Designing a nanobody against a Companilactobacillus DUF2922 protein

The starting design is a 124-residue nanobody, modelled against a DUF2922 domain-containing protein from Companilactobacillus.

Target sequence, possibly one domain of the protein: MKKLQLSFKTAAGKRRDLVLNYVKDDLDPLVVKNAMDKITASKIFEKDTVQLFAEVASAKYVQRTETEIFKTKLS

Starting nanobody: QVQLVESGGGLVQPGGSLRLSCAASGFSFDDVAMNWVRQPPGKGLEWVSAIGRNPDYTYYADSVEGRFTIIRDNDKKMVYLQMTSLKTEDTAVYYCARVYEDEDDPDTYNIAPEGQGTQVTVSS

This is the structural model for those sequences.
Amino acid sequence: MKKLQLSFKTAAGKRRDLVLNYVKDDLDPLVVKNAMDKITASKIFEKDTVQLFAEVASAKYVQRTETEIFKTKLS
Amino acid sequence: QVQLVESGGGLVQPGGSLRLSCAASGFSFDDVAMNWVRQPPGKGLEWVSAIGRNPDYTYYADSVEGRFTIIRDNDKKMVYLQMTSLKTEDTAVYYCARVYEDEDDPDTYNIAPEGQGTQVTVSS
């Protein structure tokens, strides 16, 4: 399972993240940056008239790997 | 309880059209942005489109811009995706999704499938 974490900042410099789950794992950095620029220029993602994602900061893939050692039937 | 129910998928030839529907319940639909994401066979999710509370504010991935249109109907609690000029690479399970605050981190917002999705297959 791989997530795309898009990190933004508010006008006050506070971190805000938008996470897309189960994403494609070979996105072009330019495609990602252009999408983030569209997000900051749009008013799509707002709460109480405040833009949630105001300034682009970074983007990264986050991957969690689990290897099952054992599983029981007791639960 | 949040429910998102996708429908309208099917088998269509390249160049064809489909309109997907998403019925929403269990949350304040009028107050959130809504999204379409898709999962091609054997691949990860792709973000396709989004629409704000104000339906004039829309986003489209470059791969679908000019071909797909996202629409919302707040009275019916519905989101639609009008797809035209379909290509084989549009083959995927399509999900609607809301943007929601992460339970463990209030600074994080998530987009993830919550329904079963609807299959779109574009094939000759």

Residues are numbered sequentially along each chain, without an antibody numbering scheme. The nanobody's long CDR3 loop lies along a target strand, where binder Asp107, Tyr109 and Ile111 form backbone hydrogen bonds with the stretch from target Asp17 to Asn21. Binder Ala33, Trp47, Ala50, Tyr57 and Val99 gather around a target loop bearing the hydrophobic pair Ile44 and Phe45. Acidic binder side chains form salt bridges with target Arg15, Arg16, Lys38 and Lys47.

Each candidate is made from the parent sequence, meaning the best design so far, and compared with it. All structures and changes in binding here are computed, and none is measured.

Candidate 1. Problem: Binder Gly52 only grazes target Ile44. What does leucine in place of Gly52 do? Solution: The predicted effect is negative. No reliable pose emerges, so there are no new contacts to read, though a bulky side chain may simply lack room here.

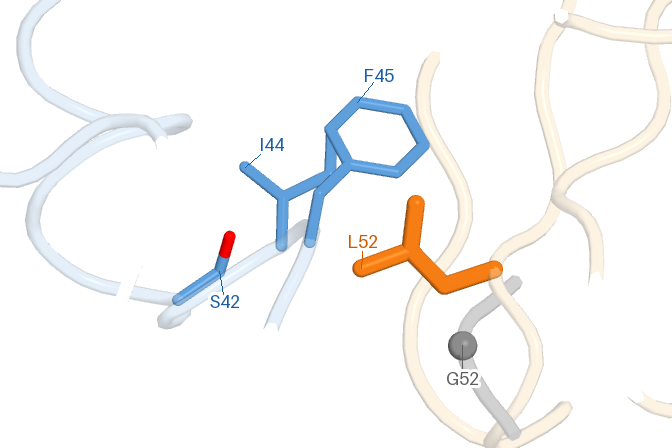
Leucine in place of Gly52, with the old residue gray, the new one orange, and target Ser42, Ile44 and Phe45 blue. These views use one predicted model apiece and draw its polar contacts as dashes; some don't hold up in repeat predictions, and the text doesn't count them.

Candidate 2. Problem: Binder Ala112 rests against target Asn21. How does aspartate in place of Ala112 fare? Solution: Predicted binding is about the same, and the parent sequence stays. Aspartate adds a hydrogen bond to that asparagine, perhaps gaining no more than it loses by giving up water.

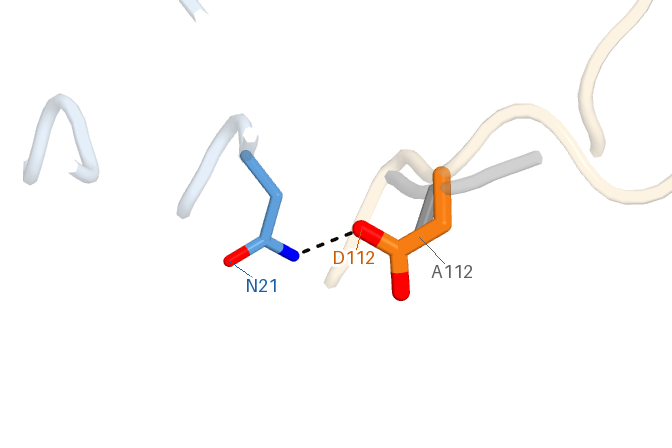
Aspartate in place of Ala112, beside target Asn21.

Candidate 3. Problem: Binder Thr58 has only glancing contact with target Ile44. What comes of valine in place of Thr58? Solution: The predicted effect is neutral, and the mutation is set aside. The similarly sized valine is just as peripheral, suggesting that the threonine hydroxyl contributes little.

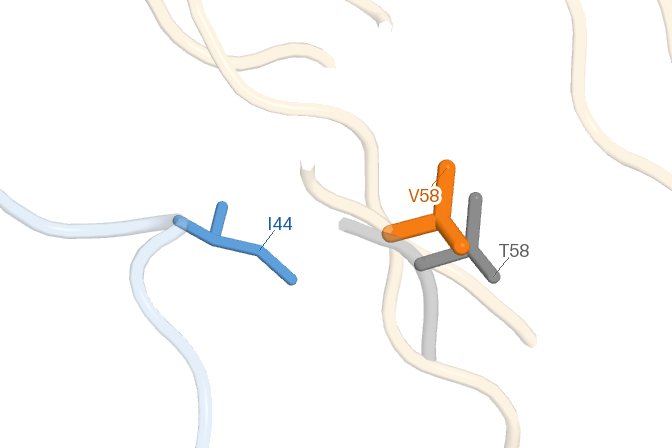
Valine in place of Thr58, with target Ile44.

Candidate 4. Problem: Binder Tyr57 lies against target Lys43 and Ile44. What happens with glutamate in place of Tyr57? Solution: The mutation is predicted to weaken binding. The complex is too uncertain to inspect, but losing the ring and bringing negative charge near target Glu46 are both plausible costs.

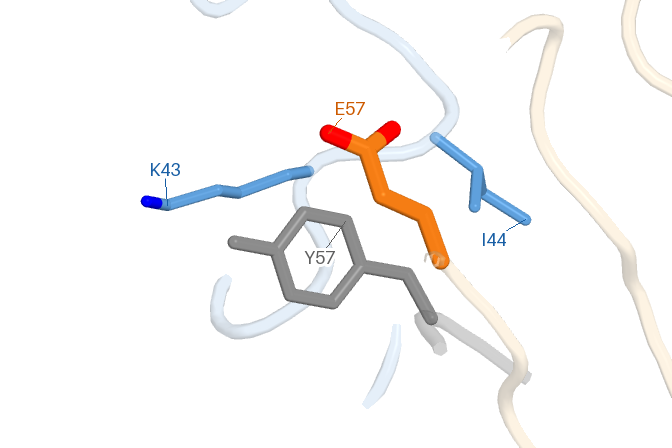
Glutamate in place of Tyr57, with target Lys43 and Ile44.

Candidate 5. Problem: Binder Arg53 brushes target Ile44 and Glu46, while binder Tyr57 leans on target Lys43 and Ile44. What about lysine in place of Arg53 plus phenylalanine in place of Tyr57? Solution: Predicted binding is essentially unchanged, and neither is kept. Phenylalanine preserves the ring's contacts and lysine skims target Ile44, as might be expected of conservative swaps.

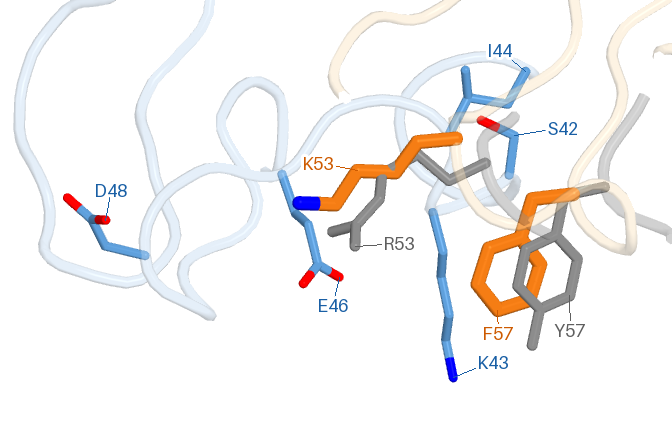
Lysine in place of Arg53 and phenylalanine in place of Tyr57, with target Lys43, Ile44 and Glu46.

Candidate 6. Problem: Binder Tyr57 contacts target Lys43 and Ile44, and binder Asn110 hardly reaches target Val19 and Asn21. What follows from arginine in place of Tyr57 with tyrosine in place of Asn110? Solution: The predicted effect is positive, and both enter the parent sequence. Arginine keeps the old contacts, hydrogen bonds to the backbone of target Lys43 and forms a salt bridge with target Glu46. The new tyrosine settles onto target Val19. Either mutation, or both, could account for the gain.

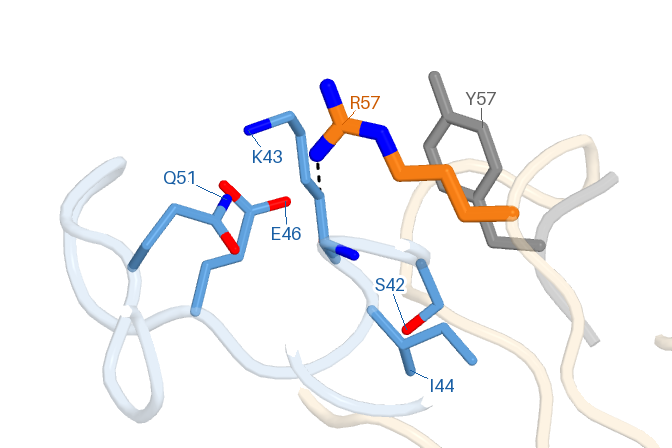
Arginine in place of Tyr57, with target Lys43, Ile44 and Glu46.

Candidate 7. Problem: Binder Arg57 now engages target Lys43, Ile44 and Glu46, and binder Tyr110 covers target Val19. How does glycine in place of Arg57 with phenylalanine in place of Tyr110 compare? Solution: The pair is predicted to weaken binding. Phenylalanine still covers the valine, whereas glycine loses the hydrogen bond and salt bridge. That points to position 57, although the two mutations are not tested separately.

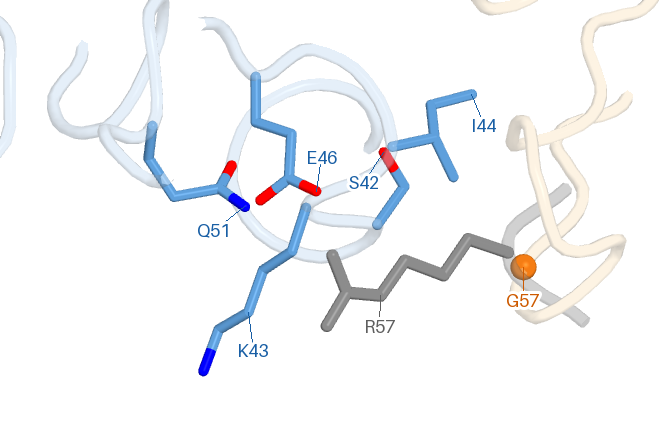
Glycine in place of Arg57, with target Lys43, Ile44 and Glu46.

Candidate 8. Problem: Binder Tyr59 rests on Lys38 in a target helix. What does threonine in place of Tyr59 bring? Solution: It is predicted to strengthen binding and is carried forward. Threonine contacts target Ser42 and Ile44 instead. Binder Ala50 gains contact with target Phase45's loop at Phe45, while binder Trp47 loses target Leu20 and Phe45, and binder Arg57 loses target Ile44. The smaller side chain may let the loop seat differently.

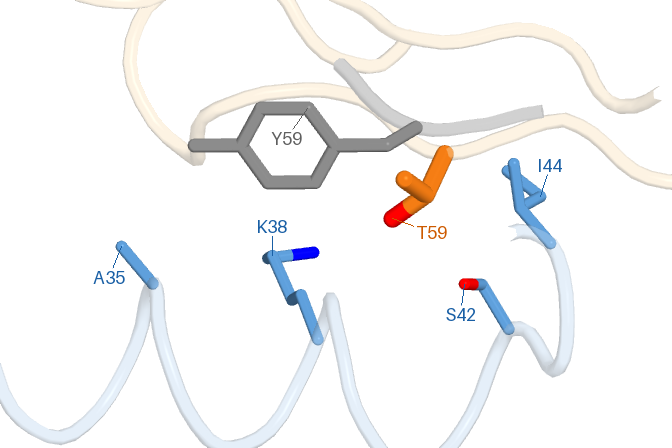
Threonine in place of Tyr59, with target Lys38, Ser42 and Ile44.

Candidate 9. Problem: Binder Ile111 touches target Leu18 and Leu20 and pairs its backbone with target Val19. What changes with leucine in place of Ile111? Solution: The predicted effect is positive, so leucine joins the parent sequence. It retains the backbone bond and the contact with target Leu20. Binder Val99 now reaches target Leu18 and Phe53, the latter released by binder Tyr109. Moving the side chain's branch point may help these hydrophobic groups fit together.

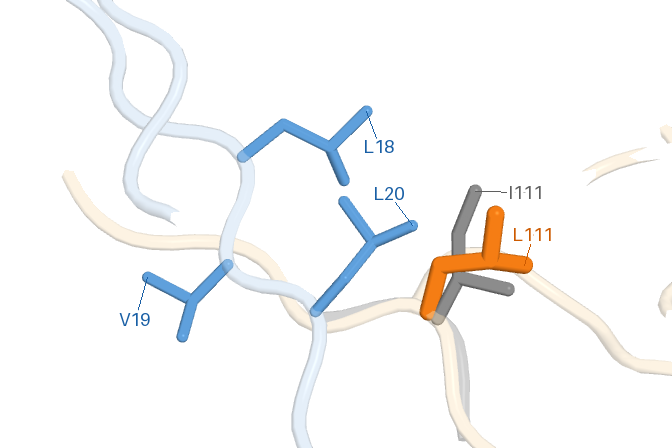
Leucine in place of Ile111, with target Leu18, Val19 and Leu20.

Candidate 10. Problem: Binder Ala33 sits against target Phe45. How does isoleucine in place of Ala33 fare? Solution: Binding is predicted to weaken. Isoleucine reaches both target Ile44 and Phe45, but binder Asn35 loses contact with that phenylalanine, and binder Tyr60 loses a hydrogen bond to target Lys38. The added bulk seems to displace other contacts.

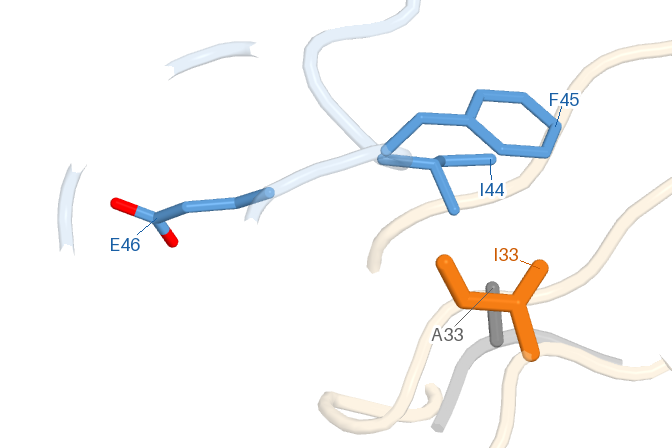
Isoleucine in place of Ala33, with target Ile44, Phe45 and Glu46.

Candidate 11. Problem: Binder Tyr109 lies against target Arg16 and Leu52 while pairing with the strand backbone, and binder Tyr110 touches target Val19. What about arginine in place of Tyr109 and leucine in place of Tyr110? Solution: Together their predicted effect is negative. The backbone bonds and valine contact survive, and arginine touches target Phe53, but its charge lands near target Arg16 and Lys47. Repulsion is a likely cause, though losing either ring may also matter.

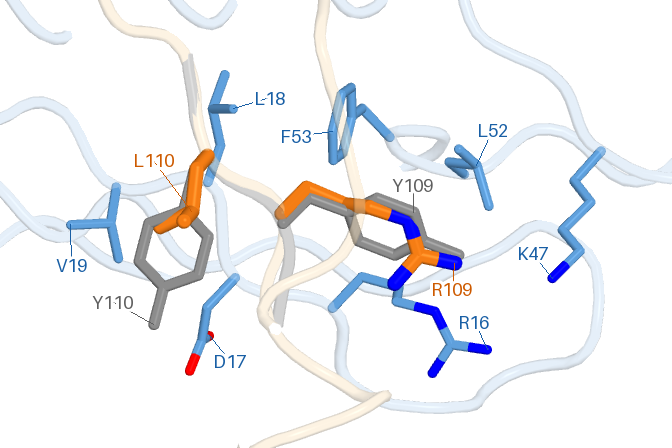
Arginine in place of Tyr109 and leucine in place of Tyr110, with target Arg16, Val19, Lys47 and Phe53.

Candidate 12. Problem: Binder Asp107 forms salt bridges with target Arg15 and Arg16 and a backbone hydrogen bond with target Asp17. What does lysine in place of Asp107 do? Solution: The charge reversal is predicted to strengthen binding, and it enters the parent sequence. Both salt bridges disappear and only the backbone bond remains. The contacts do not explain this gain.

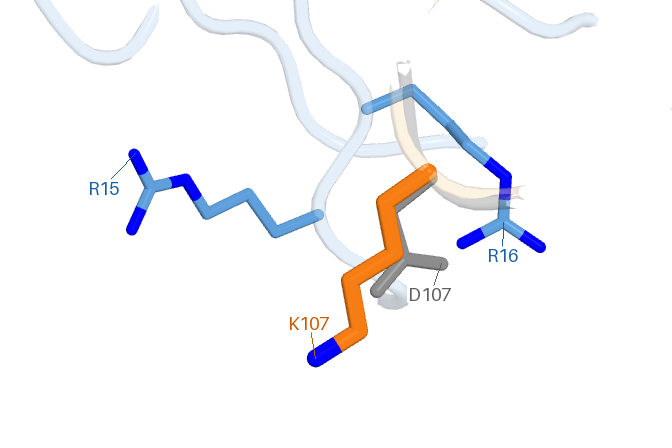
Lysine in place of Asp107, with target Arg15 and Arg16.

Candidate 13. Problem: Binder Ala33 still meets target Phe45. How does isoleucine in place of Ala33 behave in the updated parent sequence? Solution: Once more the predicted effect is negative. Isoleucine adds target Ile44, but binder Asn35 and Ala50 both part from target Phe45, again suggesting crowding.

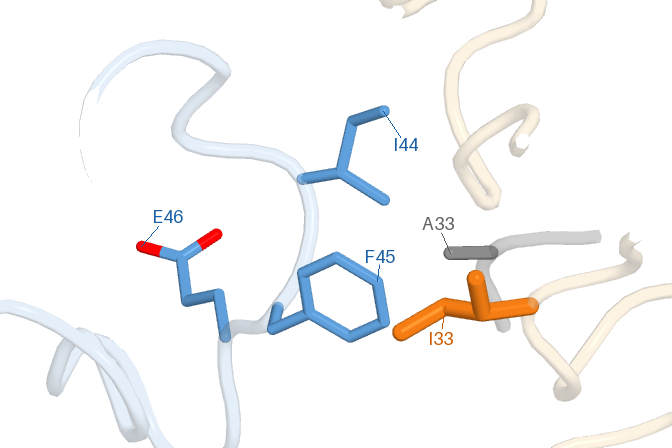
Isoleucine in place of Ala33, beside target Ile44, Phe45 and Glu46.

Candidate 14. Problem: Binder Ile51 scarcely meets target Ile44. What comes of tyrosine in place of Ile51? Solution: It is predicted to weaken binding greatly. Tyrosine makes no more contact itself, while binder Asn35 and Ala50 lose target Phe45 and binder Thr59 loses target Ile44. This position usually faces a nanobody's core, so a large ring may distort the binding surface from beneath.

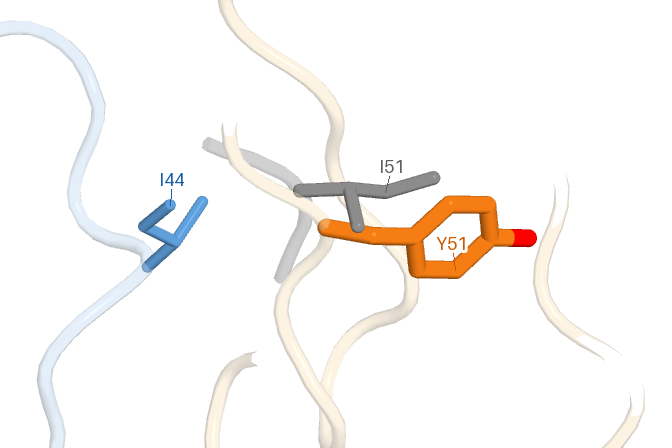
Tyrosine in place of Ile51, with target Ile44.

Candidate 15. Problem: Binder Thr58 remains at the fringe of target Ile44. What does valine in place of Thr58 do now that both sequence neighbours have changed? Solution: Predicted binding holds roughly level, and threonine stays. Valine again only skims the target, which fits a minor role for this side chain.

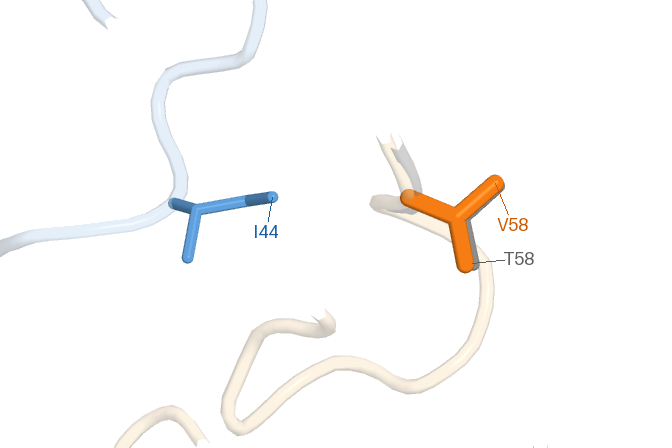
Valine in place of Thr58, beside target Ile44.

Candidate 16. Problem: Binder Arg57 lies along target Lys43 and hydrogen bonds to its backbone. What happens with aspartate in place of Arg57? Solution: The predicted effect is strongly negative. Aspartate makes only faint contact with target Lys43 and Ile44, and the hydrogen bond is gone. Taken with the glutamate result, this suggests that acids suit the site poorly.

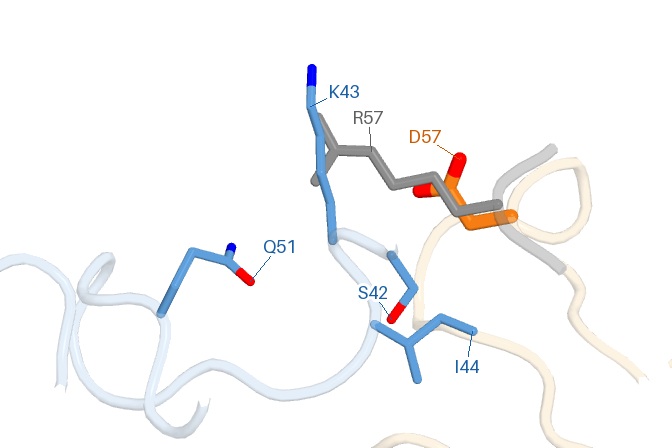
Aspartate in place of Arg57, with target Ser42, Lys43 and Ile44.

Candidate 17. Problem: Binder Asn35 touches target Phe45. How does methionine in place of Asn35 compare? Solution: Methionine is predicted to weaken binding. It keeps that contact, but binder Ala50 loses target Phe45 and binder Val99 loses target Phe53. Despite new binder contacts with the target helix, the longer side chain probably unsettles the hydrophobic cluster.

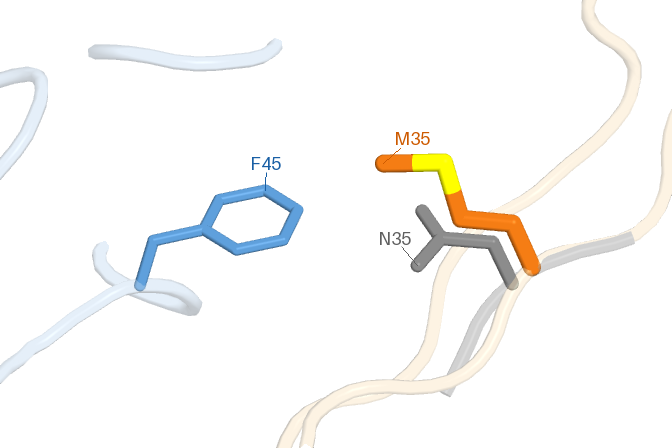
Methionine in place of Asn35, with target Phe45.

Candidate 18. Problem: Binder Ala33 contacts target Phe45, and binder Val99 contacts target Leu18, Phe45 and Phe53. What follows from isoleucine in place of both Ala33 and Val99? Solution: The predicted effect is negative. Binder Ile33 adds target Ile44, binder Ile99 misses target Phe53, and binder Asn35 and Ala50 lose target Phe45. Since the mutation at 33 is unfavorable alone, the effect at 99 is unresolved.

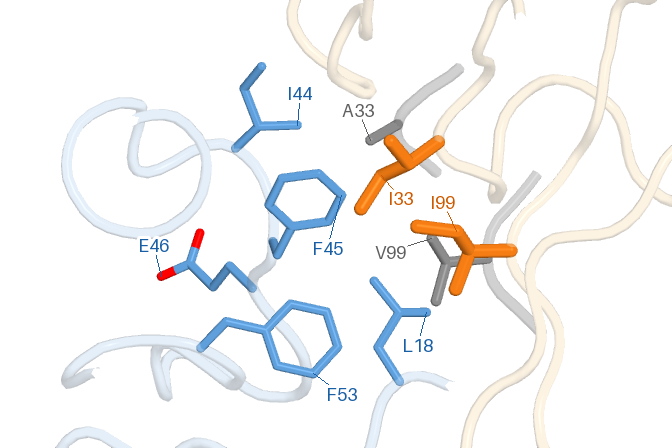
Isoleucine in place of Ala33 and Val99, with target Leu18, Ile44, Phe45 and Phe53.

Candidate 19. Problem: Binder Arg57 holds target Lys43 through close contact and a hydrogen bond to its backbone. What does isoleucine in place of Arg57 do? Solution: Binding is predicted to weaken. Isoleucine rests on target Ile44 instead, and that hydrophobic contact apparently cannot make up for what arginine provides.

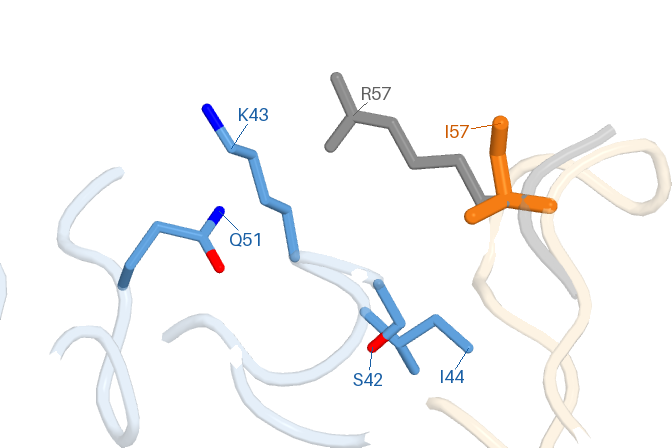
Isoleucine in place of Arg57, with target Ser42, Lys43 and Ile44.

The best design overall is candidate 12: QVQLVESGGGLVQPGGSLRLSCAASGFSFDDVAMNWVRQPPGKGLEWVSAIGRNPDRTTYADSVEGRFTIIRDNDKKMVYLQMTSLKTEDTAVYYCARVYEDEDDPKTYYLAPEGQGTQVTVSS

It carries arginine in place of Tyr57, threonine in place of Tyr59, lysine in place of Asp107, tyrosine in place of Asn110 and leucine in place of Ile111. Its predicted binding is far better than that of the starting design, and its interface is modelled with moderate confidence.

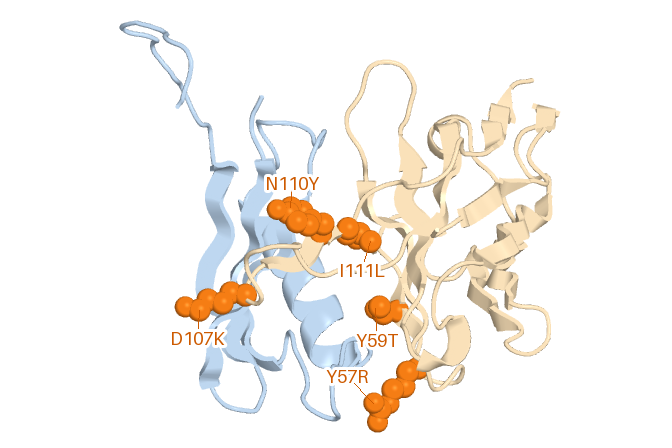
The whole final complex, with the target pale blue, the binder pale orange and side chains that differ from the start as orange spheres.

So what does this target want from a binder? Along the target strand, the predictions favor backbone pairing from binder positions 107, 109 and 111 to target Asp17 and Val19, backed by hydrophobic contact. Leucine is preferred to isoleucine at 111. Tyrosines at 109 and 110 fit, though neither is tested alone, and lysine outperforms aspartate at 107 for reasons that remain unclear.

Around target Ile44 and Phe45, the predictions favor compact binder side chains: Ala33, Asn35, Ala50, Thr59 and Val99. At 57 they favor arginine, which can reach the backbone of target Lys43. The best design also has salt bridges from binder Arg53 to target Glu46, from binder Asp62 and Glu65 to target Lys38, and from binder Glu101 to target Lys47, although their individual worth is untested.

The predictions argue against the bulkier residues tried at binder positions 33, 35, 51 and 52, against acids or isoleucine at 57 and, more tentatively, against positive charge at 109. The swaps tried at 58 and 112 make little difference. Near target Phe45 especially, they favor side chains small enough to leave their neighbours' contacts intact.